An arginine, set beside a glutamate in a short loop between helices, marked the binding site on the target, a type II toxin-antitoxin system VapC family toxin from Nocardioides albidus.

Target sequence: MTALHLDTHVVVWLYIERHDKIPPDTRARISREPVRHSPIVRLELAYLQEIGRLTDSPDQVLGELDSALGLTETTHPFGHVVDKAAHPILGQPWFTRDPFDRLIVATALAEKSLLVTGDARIREHLPDHTIWD

Starting 73-residue minibinder: MSRRLRRRYEELDRLFNEYHDAMERGDGREQARLSREIERRIEEFYRESGDEEMLAALQRRHRKIRAFFIFKQ

This is the structural model for those sequences.
Amino acid sequence: MTALHLDTHVVVWLYIERHDKIPPDTRARISREPVRHSPIVRLELAYLQEIGRLTDSPDQVLGELDSALGLTETTHPFGHVVDKAAHPILGQPWFTRDPFDRLIVATALAEKSLLVTGDARIREHLPDHTIWD
Amino acid sequence: MSRRLRRRYEELDRLFNEYHDAMERGDGREQARLSREIERRIEEFYRESGDEEMLAALQRRHRKIRAFFIFKQ
């Protein structure tokens, strides 16, 4: 079964138990399907801690979600992900210049997985590769 | 869990969400009020249930919300 890839805000909402922020059908899938995240999610959590927006460490957040949901970091070769992020996305120009967004999206595509994200721009441009319902 | 305990838990769940909403909008007065109410309701839940594991889980949830603020542009 292909895993679901969680975007950073989804990881945070699951951690602080803001389950109401995630659509019910999406929450149900997260509970029953394998879930993974890009290493970029770990970097974003570290950044949030650095700037004082998160007082818990990335290891605390991700460790708790591993215990609760089996959430694990992908081991897909990062160079391949970077190559995907550096070239047109599915034959189209990238809809964002944000390198972290590109890398998170590229990771999900490289693993032929769906990205779980509430980001309207990502969902608008990648309706067949995202879930938020 | 009894019907009364389930109702108390559901009320706590709503208070946690309201607390985080107040934090996101920077409403310090409401944050303080909701934080005190949450602590009181957790204590009441524990007194009725005797459930040490749930007490720890609710206290942990309160702490985790306080540990995170959504970045404001």
């Amino acid at each position: 079964m292909t895993a679901l890839h969680l975007d950073t805000h989804v990881v945070v909402w699951l951690y602080i138990e803001r389950h109401d922020k995630i659509p019910p059908d999406t929450r149900a899938r997260i509970s029953r399907e394998p879930v993974r995240h890009s290493p970029i999610v770990r970097l974003e959590l570290a950044y949030l801690q650095e700037i004082g927006r998160l007082t818990d460490s990335p290891d605390q957040v991700l460790g708790e979600l591993d215990s609760a949901l089996g959430l694990t970091e992908t081991t897909h070769p990062f160079g391949h992900v970077v190559d995907k992020a550096a070239h047109p996305i599915l034959g189209q120009p990238w809809f964002t210049r944000d390198p972290f967004d590109r890398l998170i999206v590229a990771t999900a595509l490289a693993e032929k997985s769906l990205l779980v994200t509430g980001d309207a721009r990502i969902r608008e441009h990648l309706p067949d590769h995202t879930i938020w319902d | 869990m009894s019907r009364r305990l389930r109702r108390r838990y559901e009320e706590l769940d709503r208070l946690f969400n309201e607390y985080h909403d107040a934090m996101e909008r920077g409403d310090g007065r409401e944050q303080a009020r909701l934080s005190r109410e949450i602590e009181r309701r957790i204590e009441e839940f524990y007194r009725e249930s005797g459930d040490e594991e749930m007490l720890a889980a609710l206290q942990r949830r309160h702490r985790k919300i306080r540990a995170f603020f959504i970045f404001k542009q």

The binder met the site with helix 1, helix 3 and the loop that followed. Each mutant was made from and compared with the incumbent, the best design so far. All structures and outcomes were computed, and confirming them would take experiments.

## Mutant 1: D21E

With D21E installed, the binder was predicted to be far inferior. D21, on binder helix 1, had formed a salt bridge with target R18, whereas the mutant could not be placed reliably. Glutamate kept the charge but added a methylene, suggesting that reach mattered.

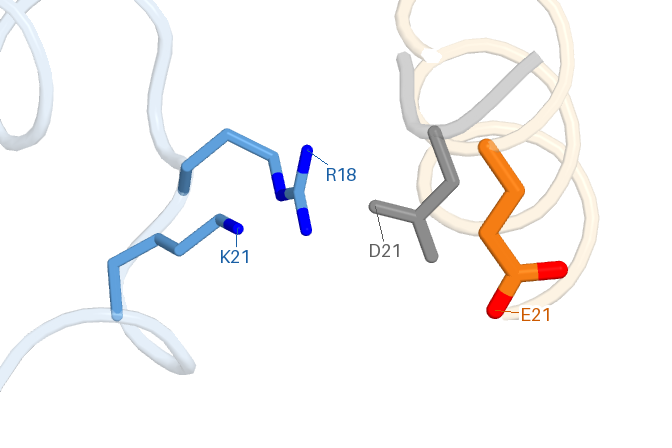
D21E near target R18 and K21, with the old side chain gray, the new one orange and target residues blue. Only one of the repeated predictions is pictured each time, with dashes for its possible hydrogen bonds; the text counts only contacts that most of the models share.

## Mutant 2: H20S

For H20S, the direction of predicted binding was steeply downward. On helix 1, H20 had rested against target I16 and R18 and hydrogen-bonded to the latter. Serine, probably too small to fill that role, kept only the packing against R18.

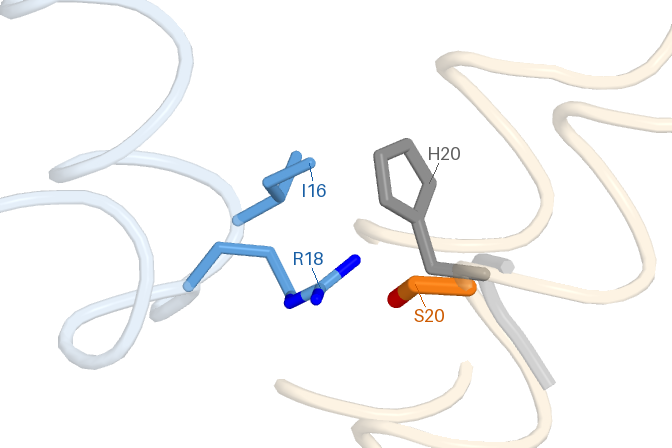
H20S beside target I16 and R18.

## Mutant 3: N17D

On introducing N17D, computed binding went down sharply. This helix 1 asparagine had packed against and hydrogen-bonded to target R18. Although an acid might seem suited to arginine, no dependable complex emerged, hinting that the neutral amide was needed.

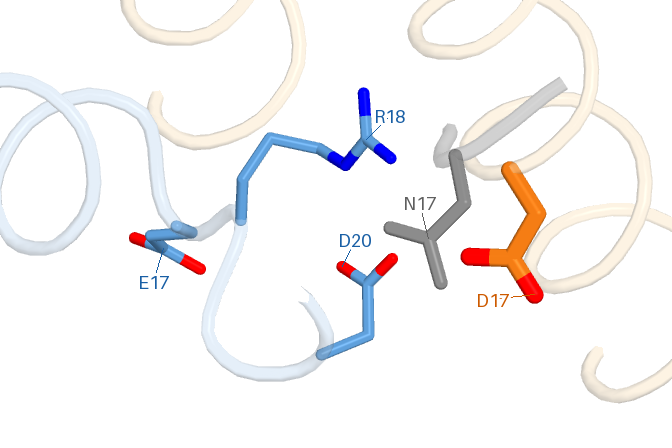
N17D with target E17, R18 and D20.

## Mutant 4: A67N+F69R+I70Y

The binder with A67N+F69R+I70Y was a predicted hit comparable to the incumbent. In its loop, positions 67 and 69 kept their backbone hydrogen bonds to target T55 and R53. N67 added contact with T55, while Y70 lost a backbone hydrogen bond to R53. Gain and loss may have cancelled, and the starting design was retained.

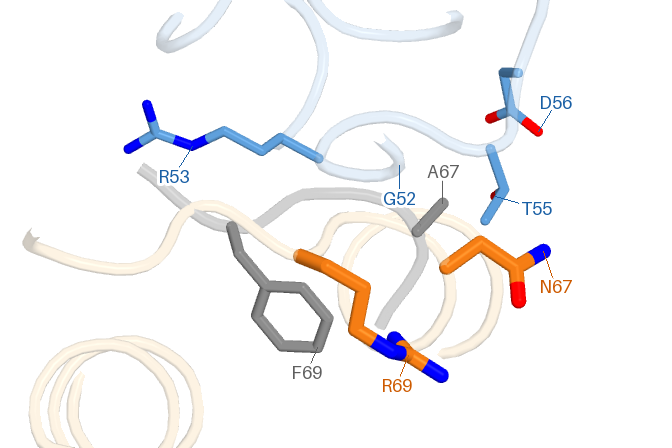
A67N and F69R with target G52, R53, T55 and D56.

## Mutant 5: M23I+F68V+F69R

Bearing M23I+F68V+F69R, the binder was predicted to bind more strongly and became the incumbent. In the loop, the smaller V68 kept hydrophobic contact with target V12 and I16 but gave up L54. R69 preserved the backbone bond to target R53, and binder A67 gained packing against target D56. Position 23, on helix 1, made no lasting contact before or after. The contacts did not clearly explain the gain, and no single mutation could be credited.

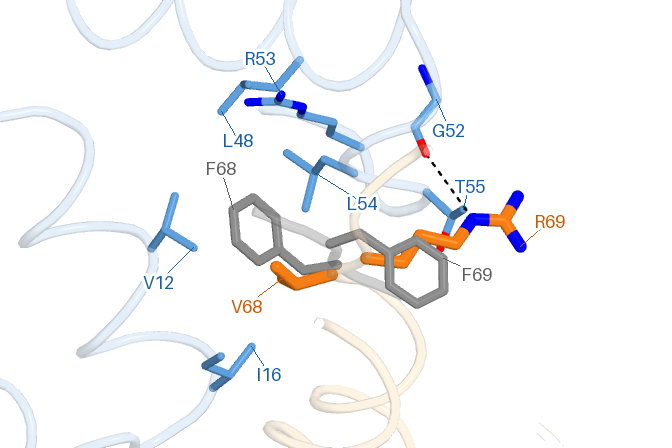
F68V and F69R with target residues including V12, I16, R53 and L54.

## Mutant 6: D21Q

With D21Q installed, the modelled binder proved far inferior. The aspartate's salt bridge to target R18 gave way to an uncertain binding geometry. Glutamine was both longer and uncharged, and either difference could have been responsible.

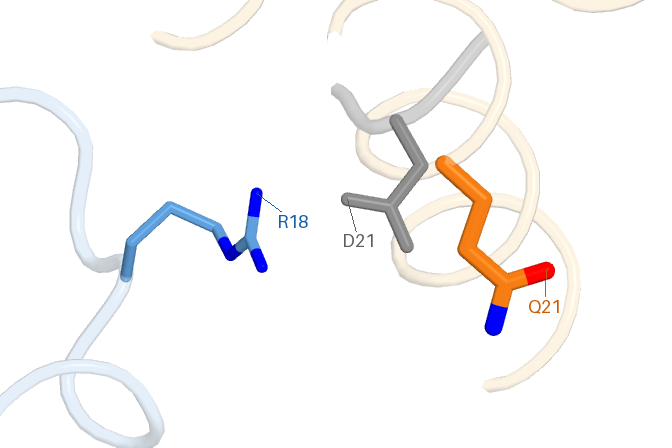
D21Q beside target R18.

## Mutant 7: N17R+R61N+K64I

For N17R+R61N+K64I, predicted binding pointed steeply downward. N17 had engaged target R18. On helix 3, R61 had hydrogen-bonded to the backbone of target E17, and K64 to that of target Y15 while pairing with target E17 and E64. The mutant had no trustworthy placement. Adding positive charge near an arginine and removing it near glutamates were both plausible causes.

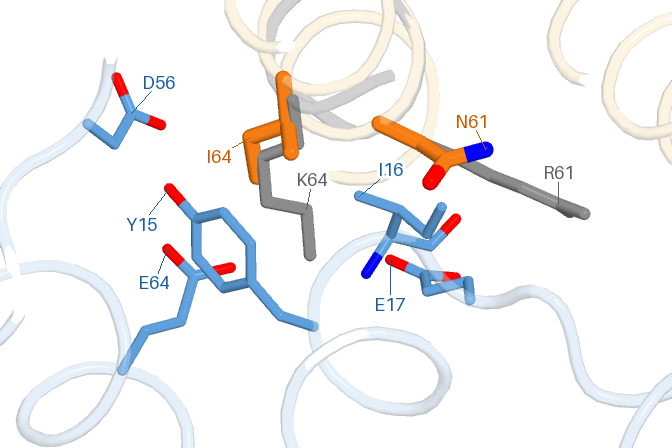
K64I and R61N laid onto the earlier design's pose, near target Y15, E17 and E64.

## Mutant 8: H20Y+R60H+R69L

The binder with H20Y+R60H+R69L was a far weaker predicted hit than the incumbent. Y20 still lay against target I16 and R18 but lacked histidine's hydrogen bond, and loop residue L69 lost the backbone bond to target R53. These losses may have outweighed a new hydrogen bond from H60, on helix 3, to target E64.

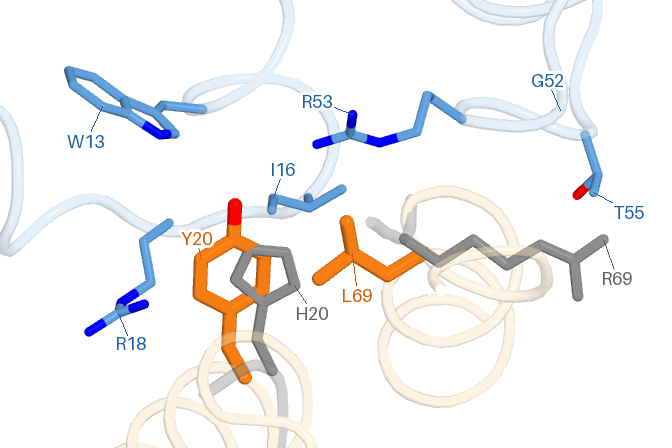
H20Y and R69L with target residues including I16, R18 and R53.

## Mutant 9: I65L

Bearing I65L, the binder was expected to bind with about unchanged strength. On helix 3, isoleucine had only grazed target I16, whereas leucine packed against I16 and R18. Binder N17 and K64 gained contact with target D20 and I16, respectively, while binder A67 left target D56. The extra packing brought no evident benefit, and I65 stayed.

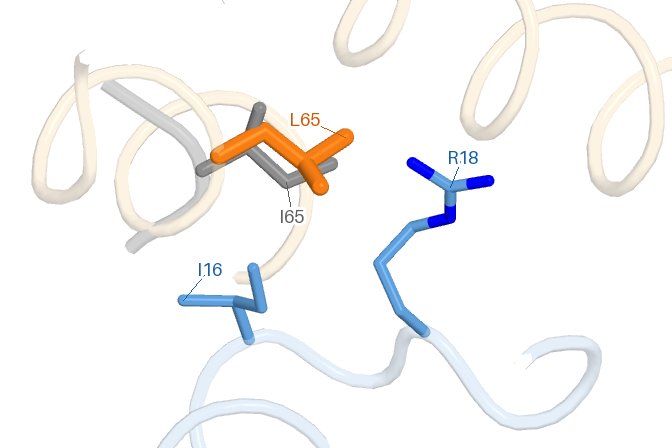
I65L beside target I16 and R18.

## Mutant 10: H20V

Bearing H20V, the binder was predicted to bind much less strongly. Valine kept the packing against target I16 and R18 but could not supply the hydrogen bond. Binder N17 also lost its bond to R18, and V68 left target V12, although binder E24 gained a salt bridge to R18. As with serine and tyrosine, the result suggested that packing alone was insufficient here.

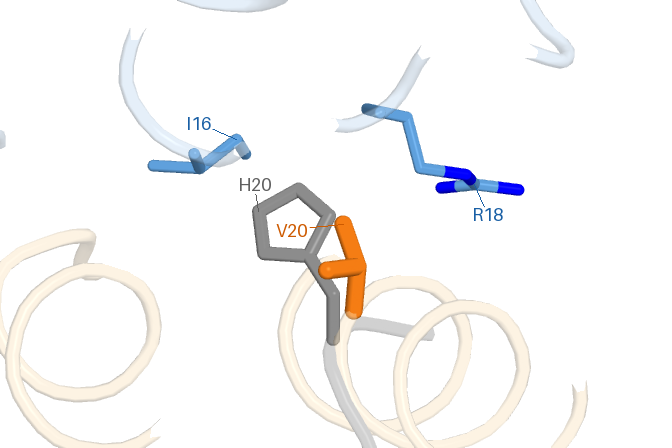
H20V beside target I16 and R18.

## Mutant 11: D21H

With D21H in place, the binder was computed to be far inferior. Histidine, bulkier and lacking negative charge, replaced the partner of target R18, and no reliable complex resulted. Together with glutamate and glutamine, it implied a need for a short acidic side chain.

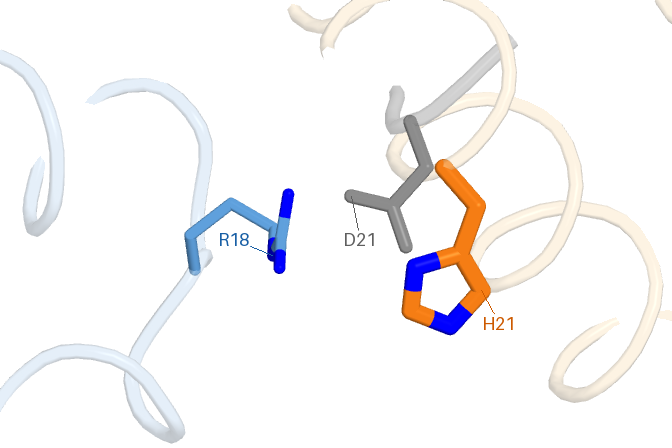
D21H beside target R18.

## Mutant 12: R63V+R66N+F71M

For R63V+R66N+F71M, the direction of predicted binding was downward. V63, on helix 3, gave up the salt bridge to target D56. In the loop, position 66 still brushed target T55, while M71 lost a faint contact with target R53. Binder R60 gained a hydrogen bond to target Y15. The missing salt bridge was a possible cause, though it was not tested alone.

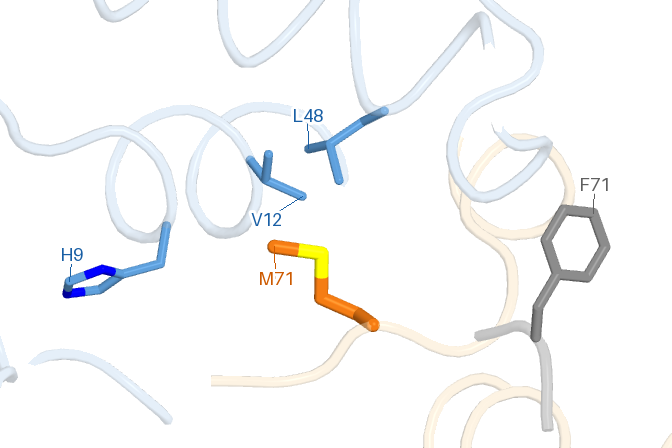
F71M near target H9, V12 and L48, with the old binder laid onto the new pose.

## Mutant 13: F71W

On introducing F71W, computed binding stayed roughly level. Tryptophan, like phenylalanine, only skimmed target R53, and binder V68 lost contact with target V12. The larger ring apparently found nothing more to grip and was not kept.

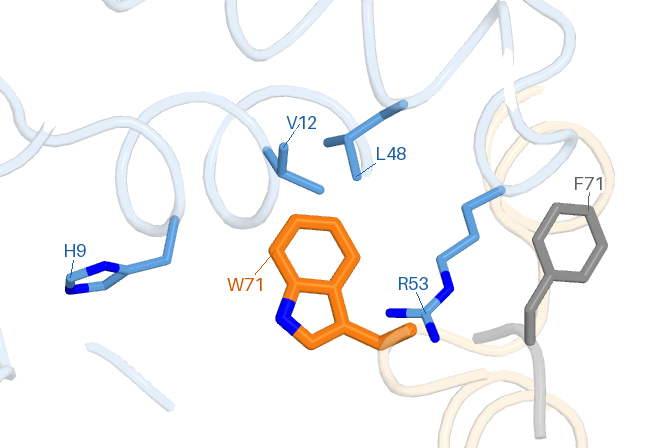
F71W near target H9, V12, L48 and R53, with the old binder laid onto the new pose.

## Mutant 14: R61E

The binder with R61E was a much weaker predicted hit than the incumbent. R61 had lain against target E17 and hydrogen-bonded to its backbone, but the mutant's position was unresolved. Glutamate could not donate that bond and was probably repelled by the target's acid.

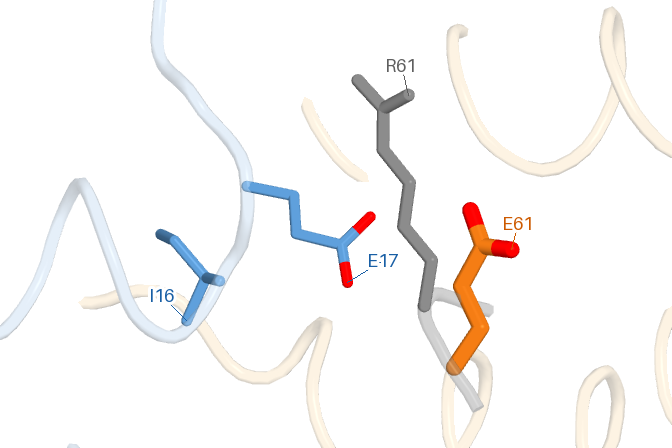
R61E beside target I16 and E17.

## Mutant 15: A67N

Bearing A67N, the binder was predicted to bind more strongly and became the incumbent. Alanine had bonded through its backbone to target T55 and packed against D56, yet asparagine only brushed target G52 through T55. Instead, the backbone of binder R66 bonded to T55, and I65 settled against target I16. Binder R63 lost its salt bridge to D56, V68 left target V12, and R69 approached the like-charged target R53.

The benefit may have come from a rearranged loop, since the contacts of N67 did not explain it. The same mutation had accompanied no gain in mutant 4, so its surroundings probably mattered.

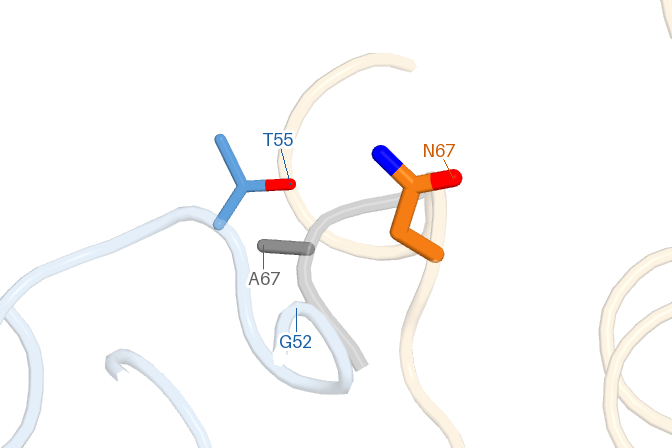
A67N near target G52 and T55, with the old binder laid onto the new pose.

## Mutant 16: K64W

With K64W installed, the binder was predicted to be far inferior. Lysine had bridged target E17 and E64, packed against Y15 and hydrogen-bonded to its backbone. The mutant gave no credible binding arrangement, presumably because a bulky neutral ring suited this acidic patch poorly.

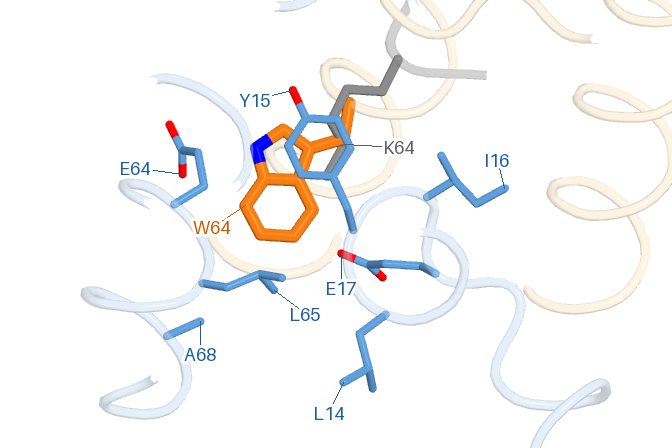
K64W with target residues including Y15, E17 and E64.

## Overall design and site preferences

The best design was mutant 15, which carried M23I+A67N+F68V+F69R. It was predicted to bind far better than the starting design, and its interface was modelled with confidence.

Final sequence: MSRRLRRRYEELDRLFNEYHDAIERGDGREQARLSREIERRIEEFYRESGDEEMLAALQRRHRKIRNVRIFKQ

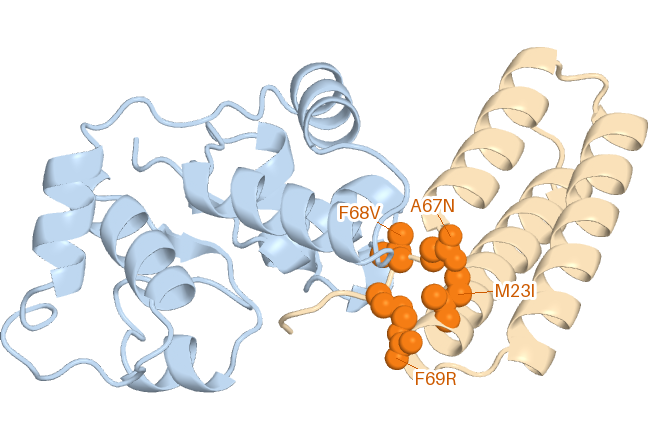
The final complex, with the target pale blue, the binder pale orange and side chains that differ from the start as orange spheres.

The predictions favored surrounding target R18 with three helix 1 residues: a neutral amide at 17, a histidine at 20 that both packed and hydrogen-bonded, and a short acid at 21. On helix 3 they favored long, positive side chains facing target E17 and E64, especially R61 and K64, which also bonded to the target backbone. Binder R60 added a salt bridge to E64.

The favored design also placed hydrophobic I65 and V68 against target I16, and I70 against target H9, V12 and W13, while the backbones of binder R66 and R69 held target T55 and R53. The binder loop tolerated several substitutions, and both improvements included mutations there. The predictions argued against resizing or changing the charge of the partners of target R18, sacrificing the hydrogen bond at binder position 20, and putting an acid at 61 or a bulky neutral ring at 64.